User: How does this nanobody sit on its target, a DUF1508 domain-containing protein from Amycolatopsis?

Target: MAAARFQIFRAESDRVLWRFLSANNRSIARSAEDFPDPGACMVSLKELIRVVDTASILTVRTGQGLWRWQLRAGSADLAVSGRQYQRRIRASDAGSAFQDLAGKVQDVADLRAVSFDRTGT

Starting nanobody: QVQLVESGGGLVQPGGSLRLSCVASGFTNNTGGMNWFRQAPGKEREFVAGVYLSGNRTYYADSVKGRFTVSRDDAKNTVYLQMNSLKPEDTGVYYCKRLDLSSFEFLWGQGTQVTVSS

Structure prediction before any mutation:
Amino acid sequence: MAAARFQIFRAESDRVLWRFLSANNRSIARSAEDFPDPGACMVSLKELIRVVDTASILTVRTGQGLWRWQLRAGSADLAVSGRQYQRRIRASDAGSAFQDLAGKVQDVADLRAVSFDRTGT
Amino acid sequence: QVQLVESGGGLVQPGGSLRLSCVASGFTNNTGGMNWFRQAPGKEREFVAGVYLSGNRTYYADSVKGRFTVSRDDAKNTVYLQMNSLKPEDTGVYYCKRLDLSSFEFLWGQGTQVTVSS
């Protein structure tokens, strides 16, 4: 049975991102930035996991009139929602749910279990 | 409303130096990623340097390591690119890039021309 999990993947132009997938492989969140290589992305992901419990969830109205959430820690946005929501409260609840799930990934062994997966599924 | 504005480009001889600035305004987010890219005539944009998360992480393309330094001033929402020991192959338009949350796309500045020639 698949669990909610992080993936590091290559996007176009050899840029690297992380995403957080539900057990059903739906995109919950992604990195708010792309990275030059998997190592840089992993460093950013480890920092996200380290601070996720104390970070703030903000909601942002999109140009299409829908809602997304973003996760902010200190001076930096670290994650954004993987999808848009019809209502602000749904985006806010989804962001809080991401914090709860991501906050359970806490030790080095769990972090090393983060899958490095290829684009295409 | 949201803007990235590059400045500091110009004409310089090989071996010279330039300092580029990228000023961000109108953004509600402050990601760790303000990145420099460049585009030479007839080529695609390529990554040059970036500053990420908390300003403690910097990354450089191999072609510029040891010659270029990226830094940022959070109070001014500004990222700098110090370019030393410039070579003709550094010629191009230099752009900065950052996530724009209102569109959920990465936003590019208009660019600043750097020309390294005798």

Model: All structures and binding outcomes here come from prediction, not measurement. Numbering runs sequentially along each chain, with no antibody scheme.

The binder's CDR2 and framework cover target Arg15, the Glu33 to Pro36 loop and the helix carrying Ala40 and Val43. CDR3 reaches target Ala32 to Asp34, Gly63, Arg68 and Val80, while CDR1 hydrogen-bonds to the backbone of target Ser75.

User: Binder Tyr59 in CDR2 rests on target Pro36 and Ala40. Does Y59F impair binding?

Model: Yes, predicted binding is impaired, and the mutant has no reliable pose. Only a hydroxyl is removed, and the packing contacts don't explain why it matters.

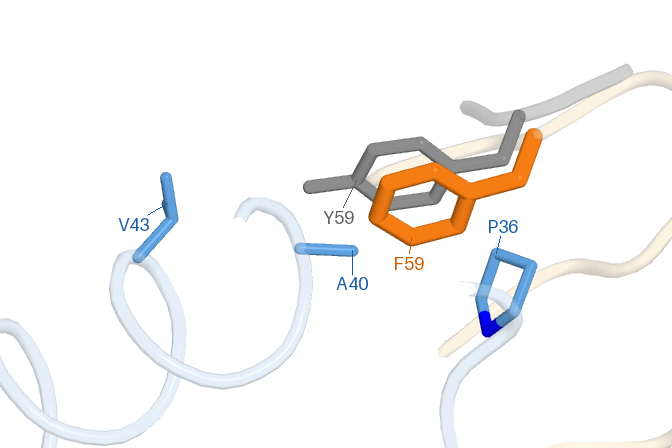
Y59F near target Pro36, Ala40 and Val43, with the old side chain gray, the new one orange and target residues blue. Throughout, dashed lines are the polar contacts of just the one model drawn; a bond that most other predictions lack is treated as absent in the text.

User: Binder Gly32 in CDR1 just brushes target Asp77. What happens with G32D?

Model: Predicted binding drops sharply, with no dependable placement. The new carboxylate is probably repelled by target Asp77 and Glu33.

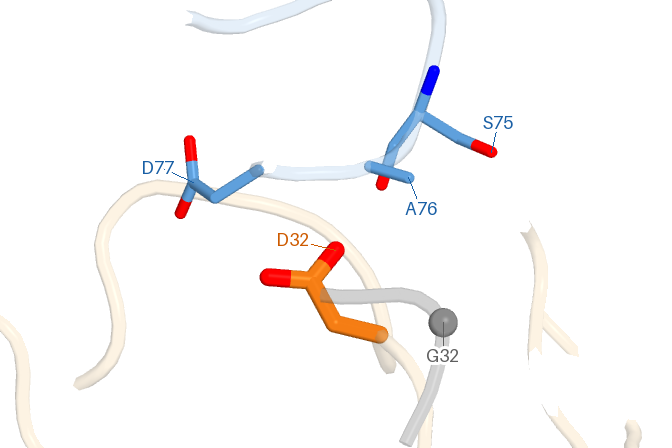
G32D laid onto the earlier pose, with target Ser75, Ala76 and Asp77.

User: Binder Leu101 in CDR3 lightly touches target Gln70, Asp77 and Val80. How does L101K change affinity?

Model: The prediction lowers it and leaves the pose uncertain. Despite the nearby acid, a charge may be costly beside nonpolar target Val80.

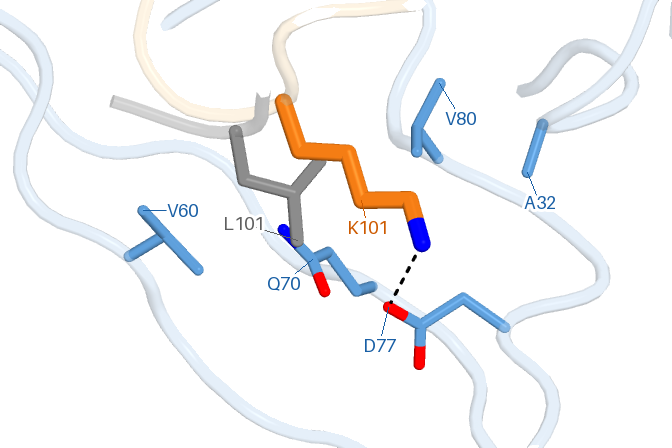
L101K with target Val60, Gln70, Asp77 and Val80.

User: Binder Leu53 in CDR2 grazes target Ala76. Is the interaction likely to be reinforced by L53I?

Model: No, it is expected to stay about as it is. Ile53 packs against target Ala76 and its backbone hydrogen-bonds to target Glu33, but the two isomers seem interchangeable. Leucine stays.

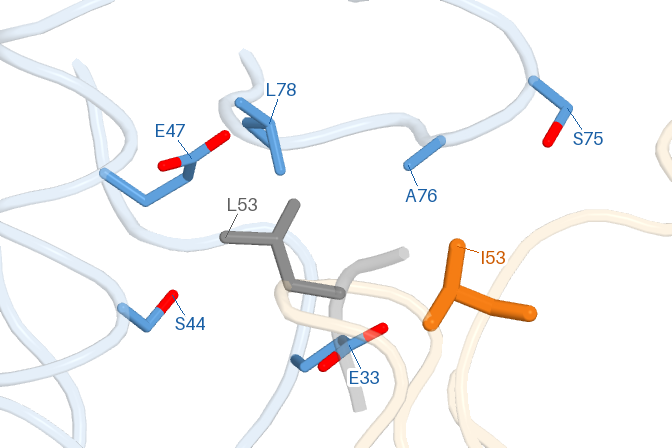
L53I with target Glu33, Ser75 and Ala76.

User: Binder Ser102 in CDR3 shares a backbone hydrogen bond with target Gly63. How does S102G fare against the baseline?

Model: About equally in the prediction. Gly102 loses that bond and only skims target Val60 to Gly63, so the bond appears dispensable.

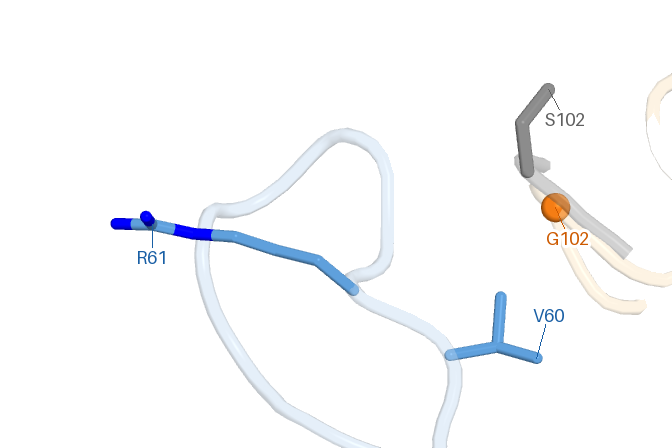
S102G with target Val60 and Arg61.

User: Binder Gly33 in CDR1 has only faint contact with target Glu33. Where does G33Y rank?

Model: Far below the baseline in predicted binding, without a trustworthy pose. There is probably no room for a ring against the target loop.

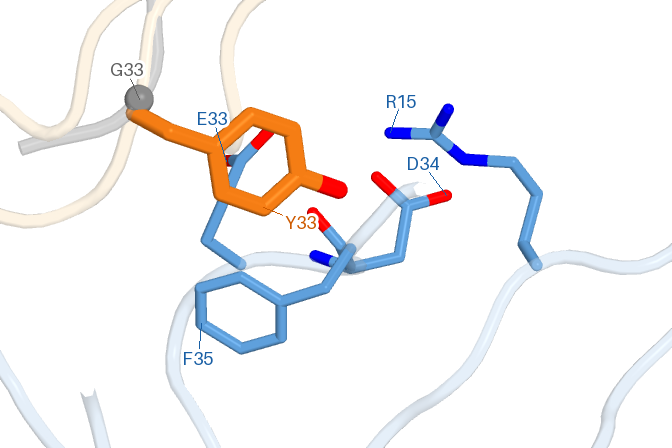
G33Y laid onto the earlier pose, with target Arg15, Glu33, Asp34 and Phe35.

User: Binder Phe106 in CDR3 lies against target Glu33 and Asp34. Does F106L impair binding?

Model: Yes, modelled binding weakens and the pose becomes unclear. Leucine may cover that loop less well than a flat ring.

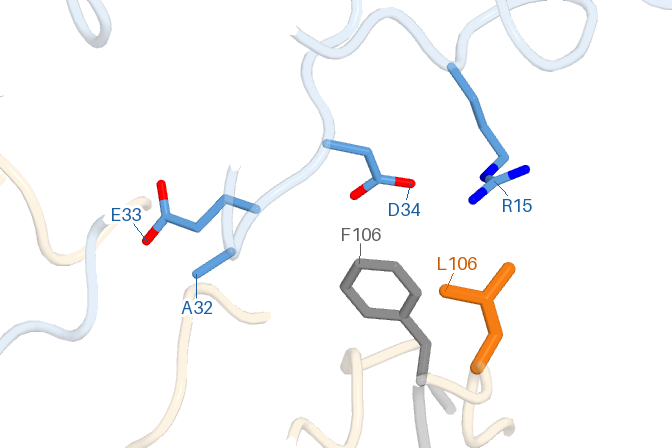
F106L with target Arg15, Ala32, Glu33 and Asp34.

User: Binder Tyr52 in CDR2 hydrogen-bonds to target Arg15 and packs against Glu33, Phe35 and Pro36. What happens with Y52F?

Model: Computed binding falls steeply, and no convincing pose emerges. The ring survives, so the hydroxyl's bond to target Arg15 is the likely loss.

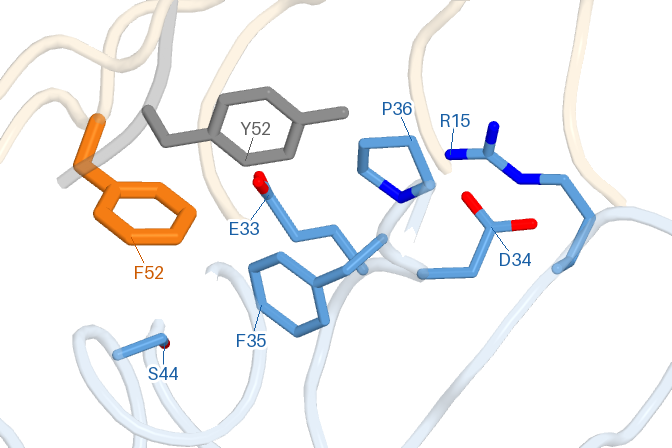
Y52F with target Arg15 and Glu33 to Pro36.

User: Back at binder Gly33, beside target Glu33, how does G33N change affinity?

Model: It is predicted to lower it greatly, again with no settled pose. Since asparagine fares like tyrosine, the position probably needs glycine's small size or backbone freedom.

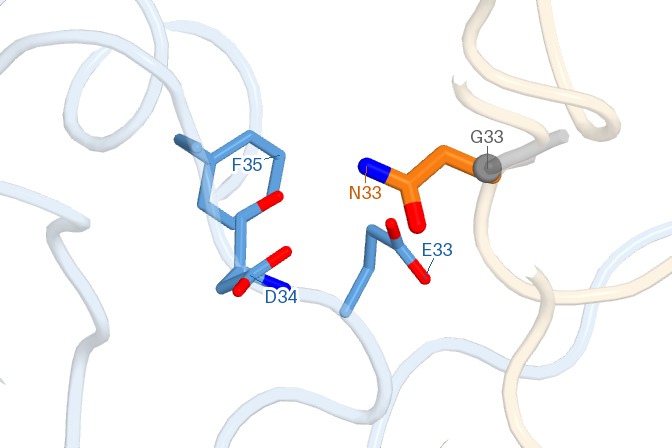
G33N laid onto the earlier pose, with target Glu33, Asp34 and Phe35.

User: Would S102R, at the binder serine bonded to target Gly63, reinforce the interaction?

Model: No, predicted binding is much the same. Arg102 trades that bond for packing against target Val60. Tolerating both glycine and arginine suggests an undemanding position, and serine stays.

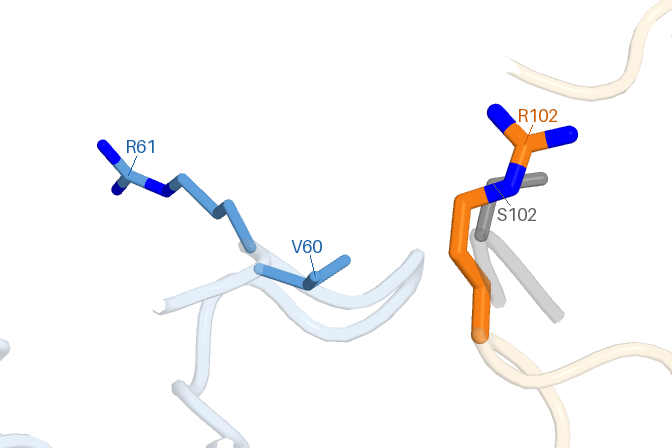
S102R with target Val60 and Arg61.

User: How does L101E fare, replacing the binder leucine near target Gln70, Asp77 and Val80?

Model: Much worse in the prediction, with no reliable pose. Both charges are thus disfavored, and glutamate probably adds repulsion from target Asp77.

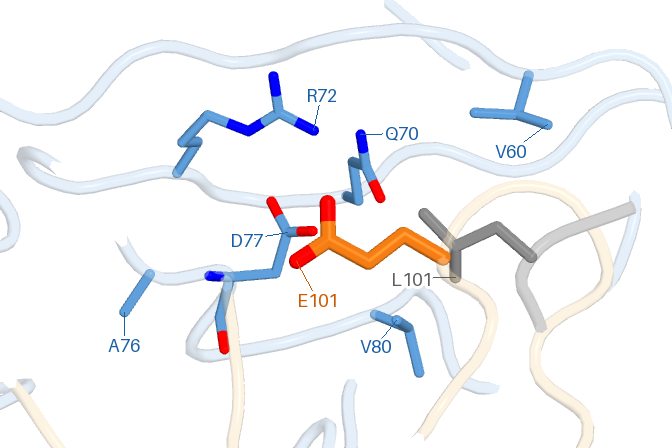
L101E laid onto the earlier pose, with target Val60, Gln70, Asp77 and Val80.

User: Where does G32V rank, at the binder glycine that brushes target Asp77?

Model: Far above the baseline in predicted binding, so it becomes the new baseline. Val32 packs against target Glu33. Neighboring binder Thr31 gains packing with target Arg72 and Ser75, plus a backbone hydrogen bond with Asp77. Valine likely fills space and steadies CDR1 without the charge that aspartate brings.

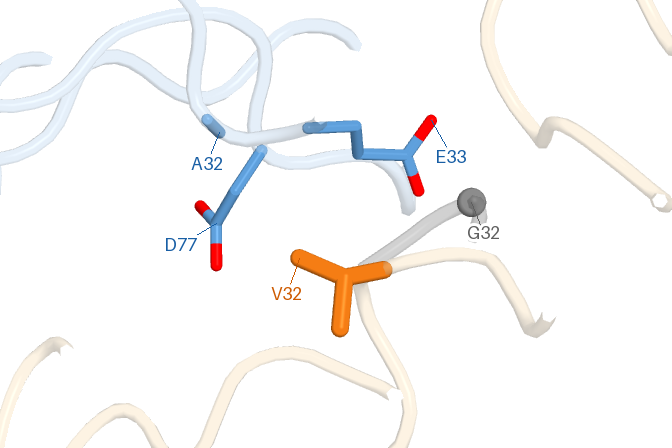
G32V with the old binder laid onto the new pose, showing target Ala32, Glu33 and Asp77.

User: Binder Thr31 now touches target Arg72, Ser75 and Ala76, and hydrogen-bonds to Asp77. Does T31N impair binding?

Model: No, it improves predicted binding and joins G32V in the baseline. Asn31 keeps backbone bonding to target Asp77 and adds a hydrogen bond to the Ser75 backbone, which its longer amide probably reaches more easily.

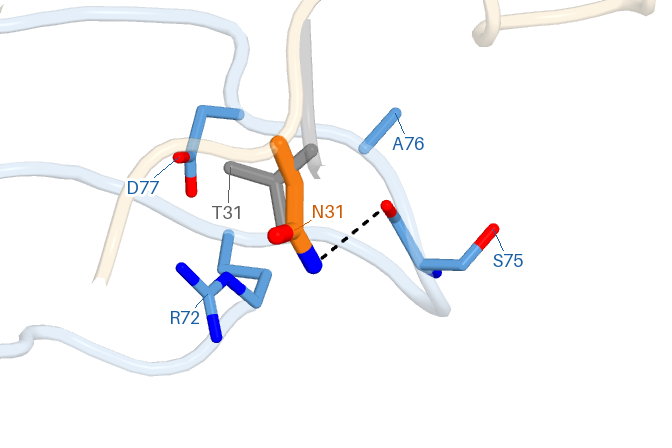
T31N with target Arg72, Ser75, Ala76 and Asp77.

User: The backbone of binder Asn29 in CDR1 hydrogen-bonds to target Gln70. What happens with N29F?

Model: Predicted binding decreases. Phe29 packs against target Val60, and its backbone bonds to Gln70 and Arg72. Binder Val32 and Tyr52 gain packing too, but binder Asn31 loses its contact with target Arg72. The ring may disturb CDR1, though the contacts don't clearly explain the decline.

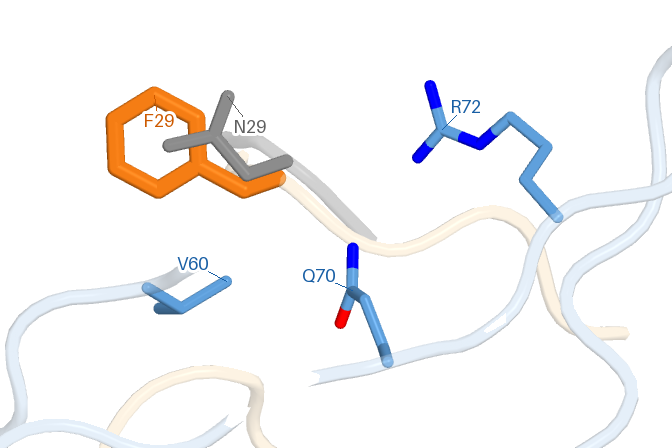
N29F with target Val60, Gln70 and Arg72.

User: Binder Leu101 still lightly touches target Gln70, Asp77 and Val80. How does L101V change affinity?

Model: It probably leaves predicted affinity unchanged, so leucine stays. Val101 packs against target Val60. Given the lysine and glutamate mutants, being nonpolar seems to matter more than length.

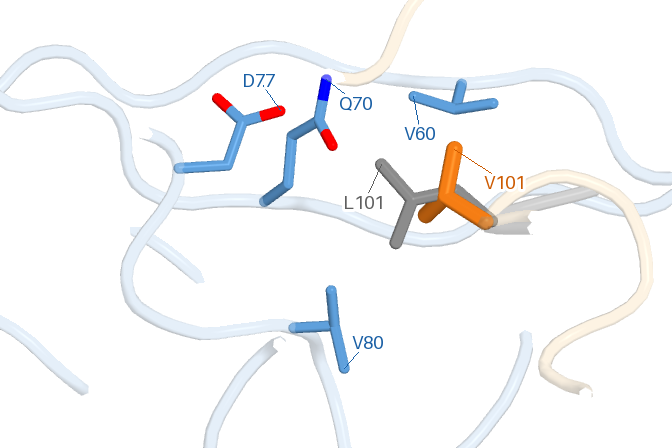
L101V with target Val60, Gln70, Asp77 and Val80.

User: Binder Leu99 in CDR3 rests against target Ala32. Is the interaction likely to be reinforced by L99F?

Model: Yes, the prediction has it reinforced, and the baseline is now T31N/G32V/L99F. Phe99 packs against target Arg30 and Val80 instead. The larger ring plausibly spans these strand residues, offering a flat face to the arginine.

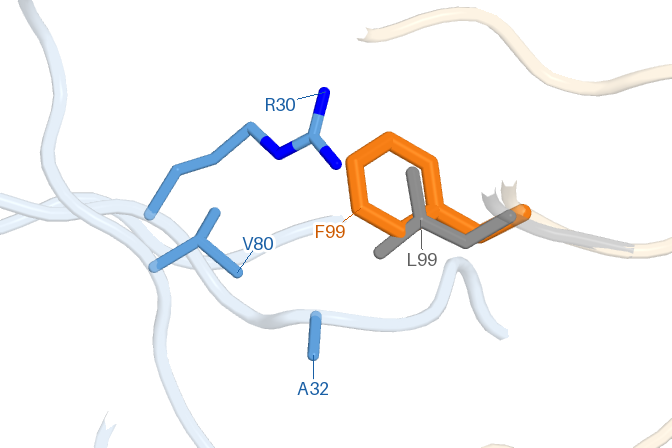
L99F with target Arg30, Ala32 and Val80.

User: On this baseline, binder Asn29 still bonds through its backbone to target Gln70. How does N29F fare here?

Model: Far worse in predicted binding. Phe29 holds no consistent target contact. Binder Ser102 loses its backbone bond with target Gly63, and binder Phe106 loses target Leu17 and Glu33. The ring is disfavored in both backgrounds, and here it seems to unsettle CDR3.

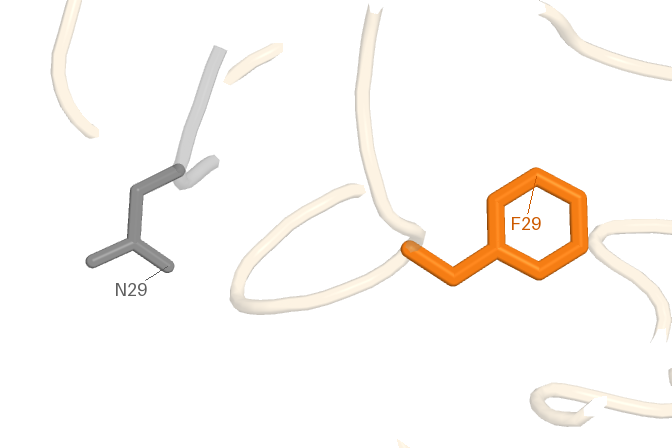
N29F with the old binder laid onto the new pose and no target residue close enough to draw.

User: Binder Phe104 in CDR3 packs against target Arg30, Arg68 and Val80. Where does F104D rank?

Model: Below the baseline in predicted binding. Asp104 forms salt bridges with both target arginines, and the backbone of binder Ser54 gains a bond to target Glu33. However, Asp104 no longer covers target Val80, and binder Leu101 loses its packing with target Gln70. The charge pairs apparently cannot replace the ring's coverage.

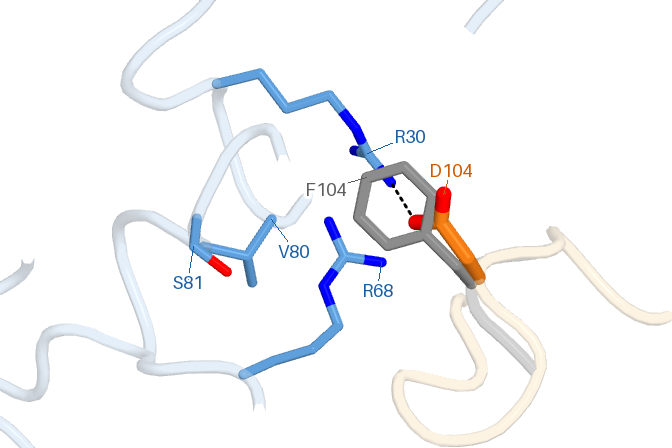
F104D with target Arg30, Arg68, Val80 and Ser81.

User: Which design is best overall?

Model: T31N/G32V/L99F, which is predicted to bind far better than the start and has a confidently modelled interface.

Final nanobody: QVQLVESGGGLVQPGGSLRLSCVASGFTNNNVGMNWFRQAPGKEREFVAGVYLSGNRTYYADSVKGRFTVSRDDAKNTVYLQMNSLKPEDTGVYYCKRFDLSSFEFLWGQGTQVTVSS

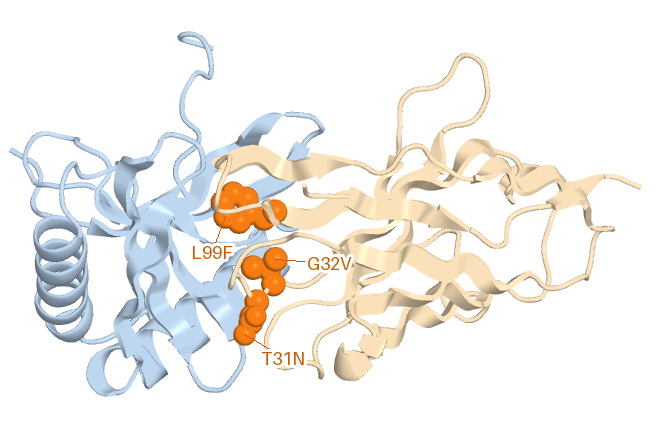
The final complex, target pale blue and binder pale orange, with side chains that differ from the start as orange spheres.

User: What does this target want from a binder?

Model: The predictions favor a close-fitting CDR1: Asn31 bonding to target Ser75 and Asp77, nonpolar Val32 against target Ala32 and Glu33, and glycine at binder position 33. In CDR2 they favor tyrosines with their hydroxyls intact, Tyr52 bonding to target Arg15 and Tyr59 lying over target Pro36 and Ala40.

In CDR3 they favor aromatic rings, with Phe99 and Phe104 on the target's Arg30 and Val80 patch and Phe106 on its Glu33 and Asp34. Binder position 101 suits leucine or valine, while 53 and 102 tolerate the substitutions tried. Binder Lys97 keeps its salt bridge to target Asp34, but its contribution is untested.

On the binder, the predictions argue against aspartate at 32, either charge at 101, added bulk at 33, phenylalanine at 29, and giving up the ring at 104 for salt bridges.